# Tuning a nanobody against HxlR

An exposed phenylalanine near the end of a helix marks this site on the HTH-type transcriptional activator HxlR. Beside it lie a short loop and another helix carrying leucines between charged side chains.

Target sequence: MVLNCKYEAVLEVLFGKWKTVILFNLFSNGTMRFSELQKAIPDITKKMLTHHLRELEYHDIVHREVYQQVPPKVEYSISAYGRSLLPVLLAMNEWGMAHGKHLTELYGEESGQ

Starting nanobody: QLQLQESGPGLVKPSETLSLTCTVSGGSVSSGDYVWGWIRQPPGKGLEWIGHILGGRLTKYNPSLENRVTISVDTSKNQFSLKLSSVTAADTAVYYCARIDYEDLRDFLKSSDYRGQGTLVTVSS

Predicted structure:
């Protein structure tokens, strides 16, 4: 059977381990500077964070605001359109938690993630 | 007109769970445009952010309290609630429920337009 699924569009926005983490930080904390995101995600490199923010901005999920002041201030936030992803991210998180509990039930505490 | 009203017991015994409800009128707790939260003021001290909830599901808690705090939403009653477990005398405070526009979410204490009058909860045996 061939299914007509549009999951590729979702993958283009959310692919990789960092995009969902970036989005959860912006949803949870509101507007953040680049350095605040780096601090919240200590394992991400500056290059990777820059890359993912640009992709998320291209898809209109993340809004980038540059304030003309000295020194310049750049902030990132979830766009109005990007708020439509919240139910998707929450469903992914809920399933992930249930899956972790399932693995703990199968393999004990050391296997539960 | 948006109104927030705290309700719950004013006296809680040590080691028990403090449970408060905020009833919202003139707005919807499930709206993704607003963040709903709890703050408190212990006697003689400044305001302390406890935590907040977005979209009825996404929570963030003060790290100093996060092991003891649960914030949840009841959309059918247009309410959100606070449970703080294992209370001690240090949890005696005036508790406020509050709202902030999501676009202003950066520092809940400074940006909230909270409208609750506050309710004193005393932890005492």
């Amino acid at each position: 059977m061939v299914l007509n699924c549009k999951y590729e569009a979702v993958l283009e926005v959310l692919f990789g381990k960092w995009k969902t983490v970036i989005l959860f930080n912006l949803f949870s904390n509101g507007t953040m500077r680049f350095s605040e995101l780096q601090k919240a995600i200590p394992d991400i490199t500056k290059k990777m964070l820059t890359h993912h923010l640009r992709e998320l901005e291209y898809h209109d999920i993340v809004h980038r605001e540059v304030y003309q002041q000295v020194p310049p201030k750049v902030e990132y936030s979830i766009s109005a359109y990007g708020r439509s992803l919240l139910p998707v991210l929450l469903a992914m998180n809920e399933w992930g938690m249930a899956h972790g509990k399932h693995l703990t039930e199968l393999y004990g505490e050391e296997s539960g993630q | 007109q948006l109104q927030l009203q705290e309700s719950g017991p004013g006296l809680v015994k040590p080691s028990e769970t403090l449970s408060l409800t905020c009833t919202v009128s003139g707005g919807s707790v499930s709206s993704g445009d607003y963040v709903w939260g709890w703050i408190r003021q212990p006697p003689g001290k400044g305001l302390e952010w406890i935590g907040h909830i977005l979209g009825g599901r996404l929570t963030k808690y003060n790290p100093s309290l996060e092991n003891r705090v649960t914030i949840s939403v009841d959309t059918s009653k247009n309410q959100f609630s606070l449970k703080l477990s294992s209370v001690t005398a240090a949890d005696t405070a005036v508790y406020y429920c509050a709202r902030i526009d999501y676009e202003d979410l950066r520092d809940f204490l400074k940006s909230s337009d909270y409208r609750g009058q506050g309710t004193l909860v005393t932890v005492s045996s």

All structures and binding effects here are computed, and none is measured. Numbering is sequential along each chain and follows no antibody scheme.

Initially, binder L54 and L58 in CDR2 and Y102 in CDR3 surround that phenylalanine, target F27. Binder D33 and E103 pair with target R83, and binder R57 with target E94. Each candidate is compared with the parent sequence, the best design so far, and its substitutions are kept only if it improves on that parent.

## 1. Y102F + R106F

The binder is changed by Y102F + R106F, and predicted binding suffers. In the parent, binder Y102 hydrogen-bonds to the backbone of target L26, while binder R106 forms salt bridges with target E36 and E75. Phenylalanine can do neither, but the candidate has no reliable pose, and the two losses cannot be separated.

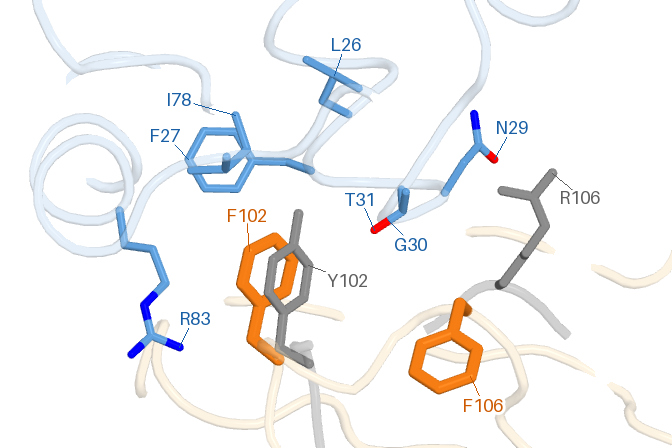
Y102F + R106F near target L26, F27 and T31, with old side chains gray, new ones orange and target residues blue. Here and below, any dashes link polar atoms that lie close in one sampled model; the description keeps to bonds found in a majority of the models.

## 2. R106E

According to the prediction, the R106E variant binds far worse than the parent sequence. No dependable pose emerges. Reversing the charge probably turns attraction to target E36 and E75 into repulsion, outweighing any benefit from nearby target R33.

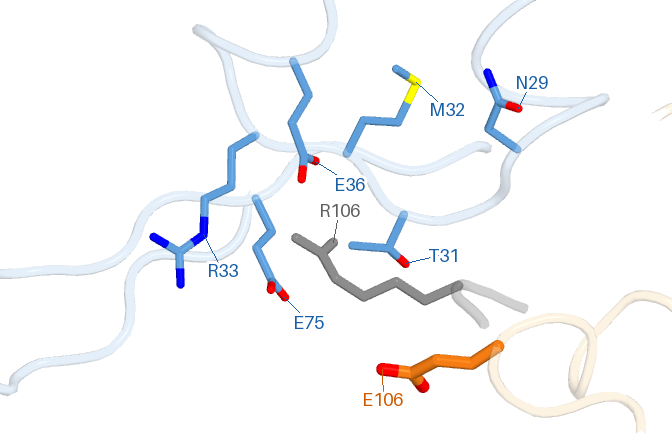
R106E beside target R33, E36 and E75.

## 3. G32V

Once G32V is in the sequence, predicted affinity is higher. The CDR1 glycine only grazes target R83, whereas valine rests against R83, L86 and P87, plausibly covering nonpolar surface that glycine leaves open. Binder Y102 also gains a hydrogen bond to the backbone of target I78. This candidate becomes the parent.

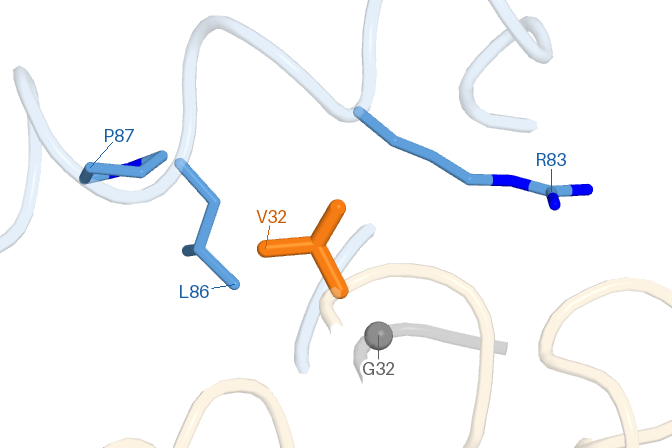
G32V with target R83, L86 and P87.

## 4. Y102V + R106H

Carrying Y102V + R106H, the binder falls far short of the parent in modelled binding. Valine lacks the reach and hydroxyl with which tyrosine bonds to the backbones of target L26 and I78. Histidine, mostly neutral, is probably a poor partner for target E36 and E75. Either could matter, and the complex is too uncertain to inspect.

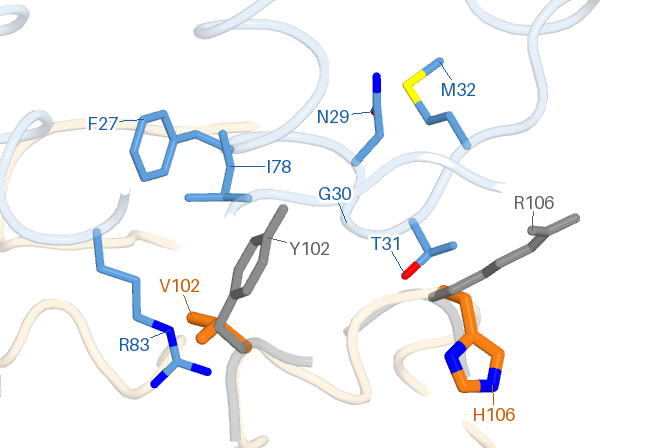
Y102V + R106H near target F27, T31 and I78.

## 5. K60H + L105T

With K60H + L105T, computed binding drops sharply. Binder K60 hydrogen-bonds to target N29 in the parent, and binder L105 lies over target N29 and G30. Shortening both side chains may loosen the hold on this stretch, though no trustworthy pose shows how.

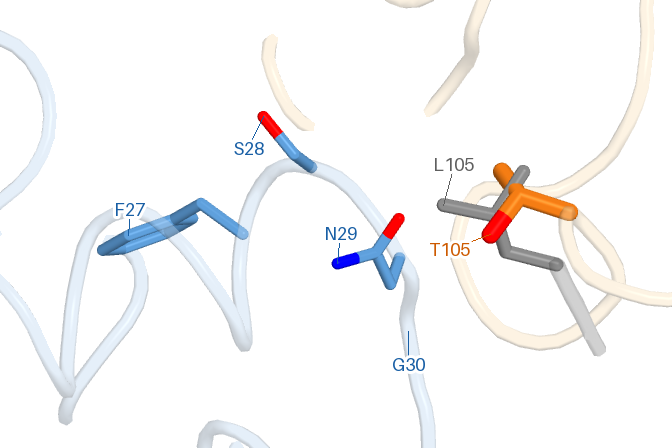
L105T beside target F27, S28, N29 and G30.

## 6. S30V + I100V + Y102H

The substitutions S30V + I100V + Y102H enhance predicted binding. Histidine trades tyrosine's hydrogen bonds for one to the backbone of target F27, still lying against F27 and I78. Binder positions 30 and 100 make no lasting target contact before or after.

Elsewhere, binder L58 reaches target S28 and binder L105 gains a backbone hydrogen bond with target T31, while binder R106 loses both its bridge to target E36 and its proximity to target R33. The smaller ring may let CDR3 settle differently, but its contribution is not isolated. All three substitutions carry forward.

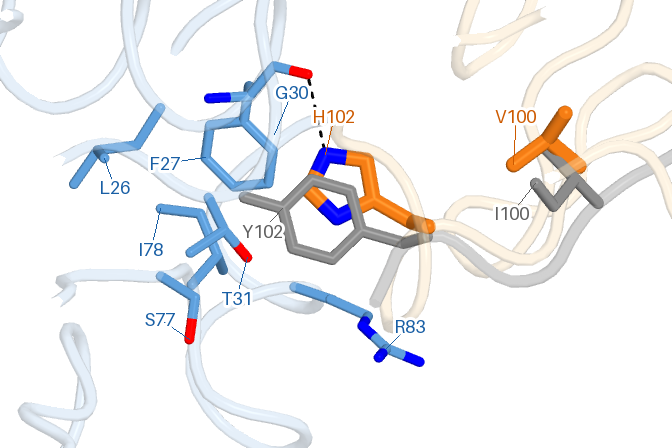
Y102H + I100V with target L26, F27, I78 and R83.

## 7. L54N

The L54N variant is predicted to bind much more weakly than the parent sequence. Leucine nestles against target F27 and L86, and asparagine exchanges that packing for a hydrogen bond to the F27 backbone. Binder R106 gains bonds to target T31 and E36, but these polar additions apparently cannot repay the lost hydrophobic contact.

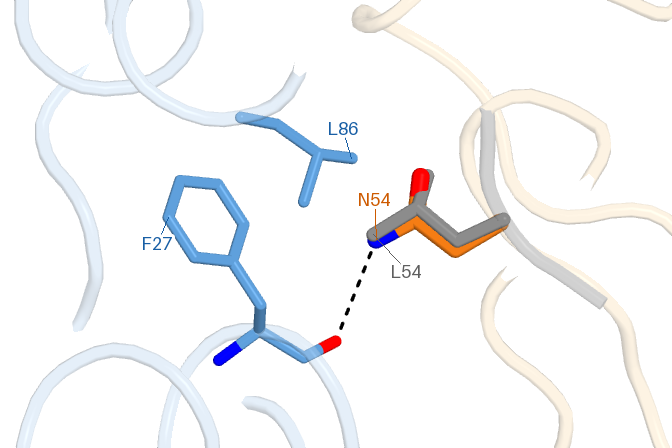
L54N beside target F27 and L86.

## 8. V32G + R57V + L58F

Once V32G + R57V + L58F is in place, expected affinity is far lower. Glycine gives up valine's packing on the target helix, and binder V57 touches target L90 and N93 but cannot bridge to E94. Binder F58 keeps leucine's contacts and adds target L86, L89 and L90. That broader footprint does not rescue the combination, and its own effect is unknown.

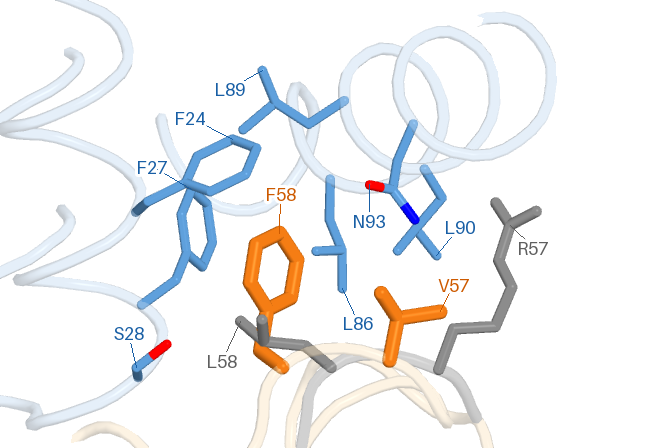
L58F + R57V among target F24, F27, L86, L90 and N93.

## 9. D101P + D104N

The binder is changed by D101P + D104N, and modelled binding improves. Binder D101 only brushes target R83, D104 has no persistent target contact, and neither replacement has one, so direct contacts do not explain the gain. Proline may stiffen CDR3, or removing two negative charges may help. Binder H102 now leans on target R83, while binder R106 swaps packing on target T31 for a hydrogen bond to its backbone and again approaches target R33. This is the new parent.

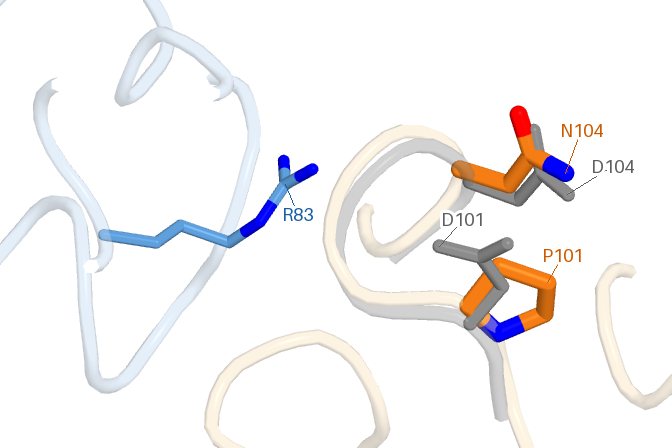
D101P + D104N with target R83.

## 10. V32Q + D33W + E103N

Carrying V32Q + D33W + E103N, the binder greatly underperforms the parent in predicted binding. Glutamine loses valine's contact with target P87, and tryptophan lies against target A80 and R83 where aspartate forms a salt bridge. Binder Q32, H102 and N103 all gain hydrogen bonds to R83, yet these seem poor compensation for the lost charge pair and packing.

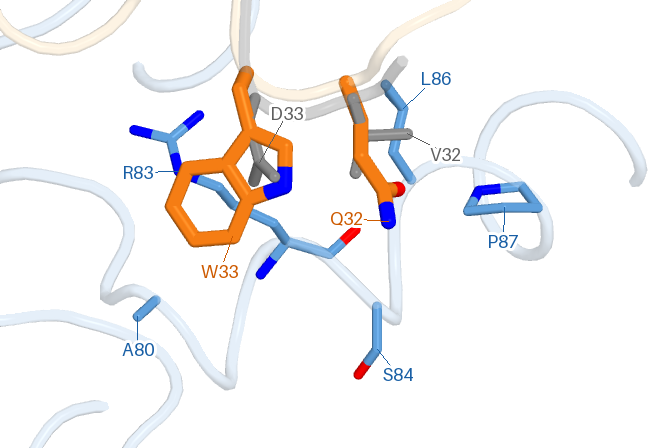
V32Q + D33W near target A80, R83, L86 and P87.

## 11. R57T + L105I

With R57T + L105I, computed binding falls steeply. Threonine scarcely reaches target L90 and forfeits the bridge to E94. Isoleucine only skims target N29 and G30 and loses leucine's backbone bond to T31, perhaps because branching near the backbone fits poorly here. Binder H52 also loses its hydrogen bond to target S28, and binder K60 its packing on N29.

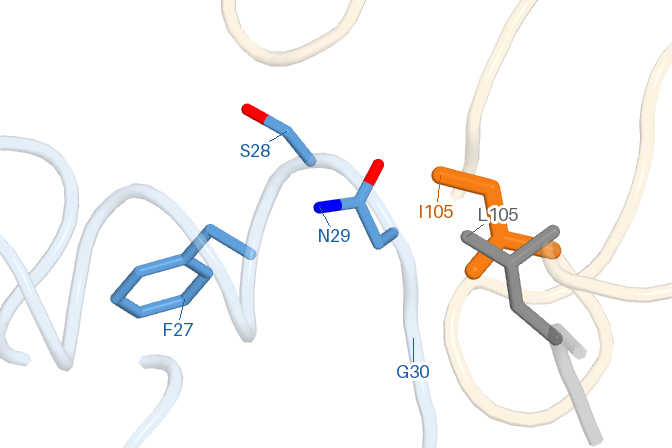
L105I beside target F27, S28, N29 and G30.

## 12. R57E + H102F + N104G

By prediction, the R57E + H102F + N104G variant binds worse than the parent sequence. Binder E57 still touches target L90 but puts a negative charge beside E94. Phenylalanine preserves histidine's packing without its hydrogen bond to target F27, and binder position 104 stays out of steady contact. Binder E103 gains a bridge to target R83, apparently too little to offset these changes and lost contacts with target S28, N29 and T31.

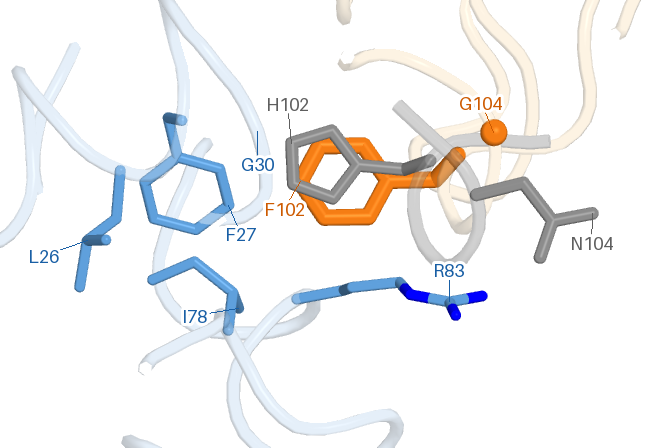
H102F + N104G with target F27, I78 and R83.

## 13. D33E + R57L

Once D33E + R57L is introduced, modelled affinity is lower. Binder E33 keeps the salt bridge to target R83. Binder L57 touches target L90 and E94 but cannot pair charges as arginine does, which is the likelier cost, although the longer glutamate could contribute.

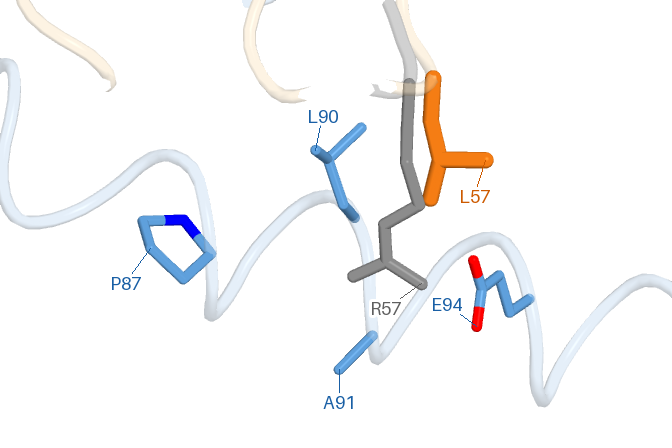
R57L near target P87, L90, A91 and E94.

## 14. V32Q + L105S

The candidate carrying V32Q + L105S trails far behind the parent in computed binding. Glutamine bonds to the backbone of target R83 but leaves P87. Serine bonds to the backbones of target N29 and G30, giving up leucine's packing and its bond to T31. Neighbouring contacts rearrange too, with binder H102 leaving target I78. Again, new hydrogen bonds appear not to replace nonpolar contact.

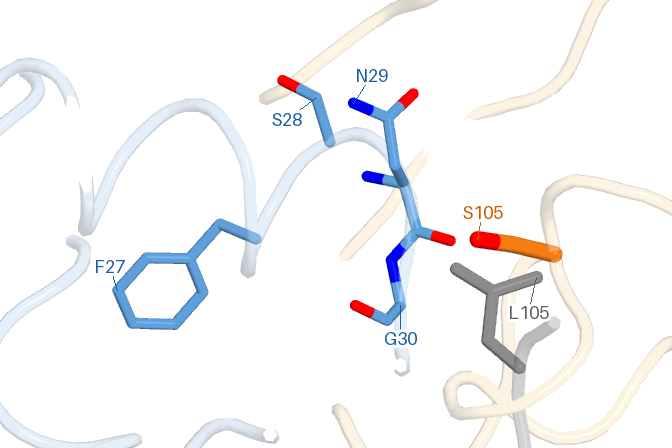
L105S beside target F27, S28, N29 and G30.

## 15. V32E + L58Q

With V32E + L58Q, predicted binding goes down a long way. In the parent, binder V32 covers target L86 and P87, and binder L58 covers target F24 and F27. Burying polar groups on those surfaces is probably costly, though the candidate cannot be placed with confidence.

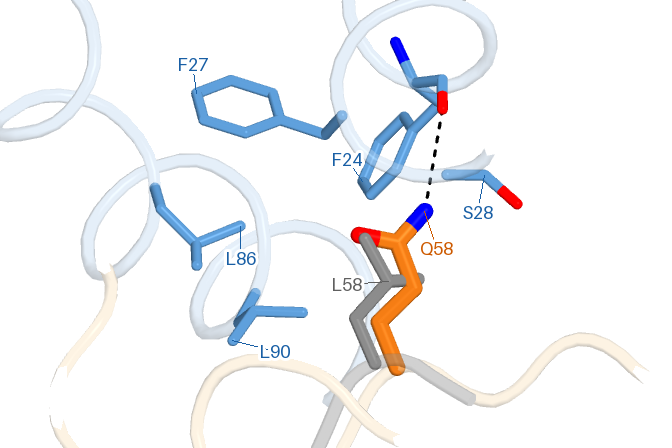
L58Q among target F24, F27, S28, L86 and L90.

## 16. V32T + H102L + S111G

The substitutions V32T + H102L + S111G impair modelled binding. Threonine resembles valine in shape yet retains only the contact with target L86. Leucine touches target F27 and R83 but loses histidine's hydrogen bond and its contact with I78. Binder position 111 has no steady target contact either way. Binder E103 gains a bridge to R83, while binder L58 leaves target S28 and binder L105 loses its bond to target T31, so the cost may be shared.

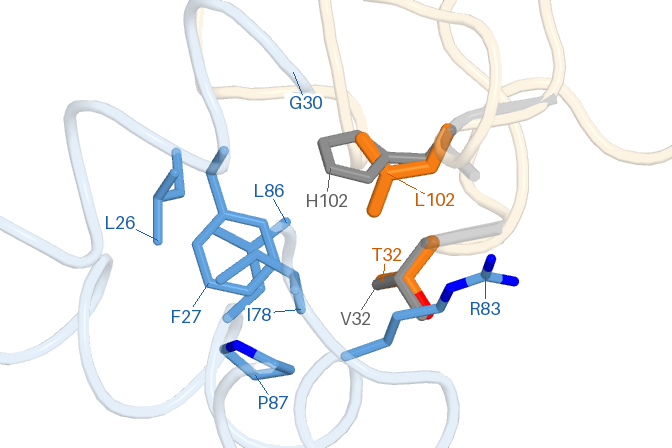
H102L + V32T with target F27, I78, R83, L86 and P87.

## What this target wants from a binder

The best design is candidate 9, carrying S30V + G32V + I100V + D101P + Y102H + D104N. It is predicted to bind far better than the start, with moderate confidence in the modelled interface.

Final sequence: QLQLQESGPGLVKPSETLSLTCTVSGGSVVSVDYVWGWIRQPPGKGLEWIGHILGGRLTKYNPSLENRVTISVDTSKNQFSLKLSSVTAADTAVYYCARVPHENLRDFLKSSDYRGQGTLVTVSS

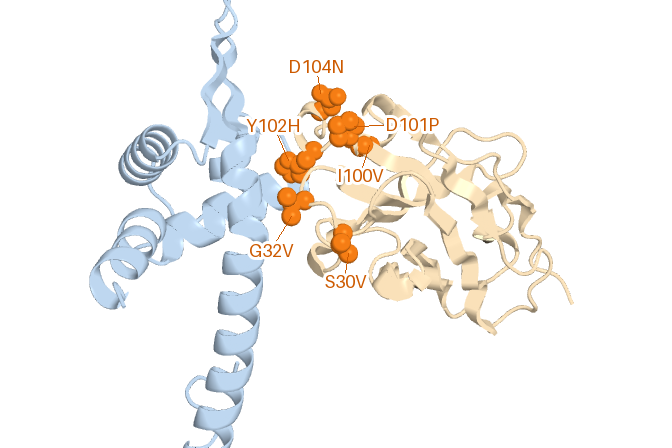
The final complex, with the target pale blue, the binder pale orange and side chains that differ from the start as orange spheres.

The predictions favor a nonpolar centre, with binder L54 and L58 around target F27, binder V32 on target L86 and P87, and binder L105 over target N29 and G30. Single substitutions support V32 and L54, whereas the evidence for L58 and L105 comes from combinations. At binder position 102, they favor a ring that can also hydrogen-bond to the target backbone, histidine in the best design.

Around that centre, the favored design matches charges: binder D33 with target R83, binder R57 with target E94, and binder R106 with target E36 and E75. Binder H52 and K60 add hydrogen bonds to target S28 and N29. The predictions argue against acidic residues at binder positions 57 and 106, against giving up those charge pairs, and against trading hydrophobic packing for extra hydrogen bonds.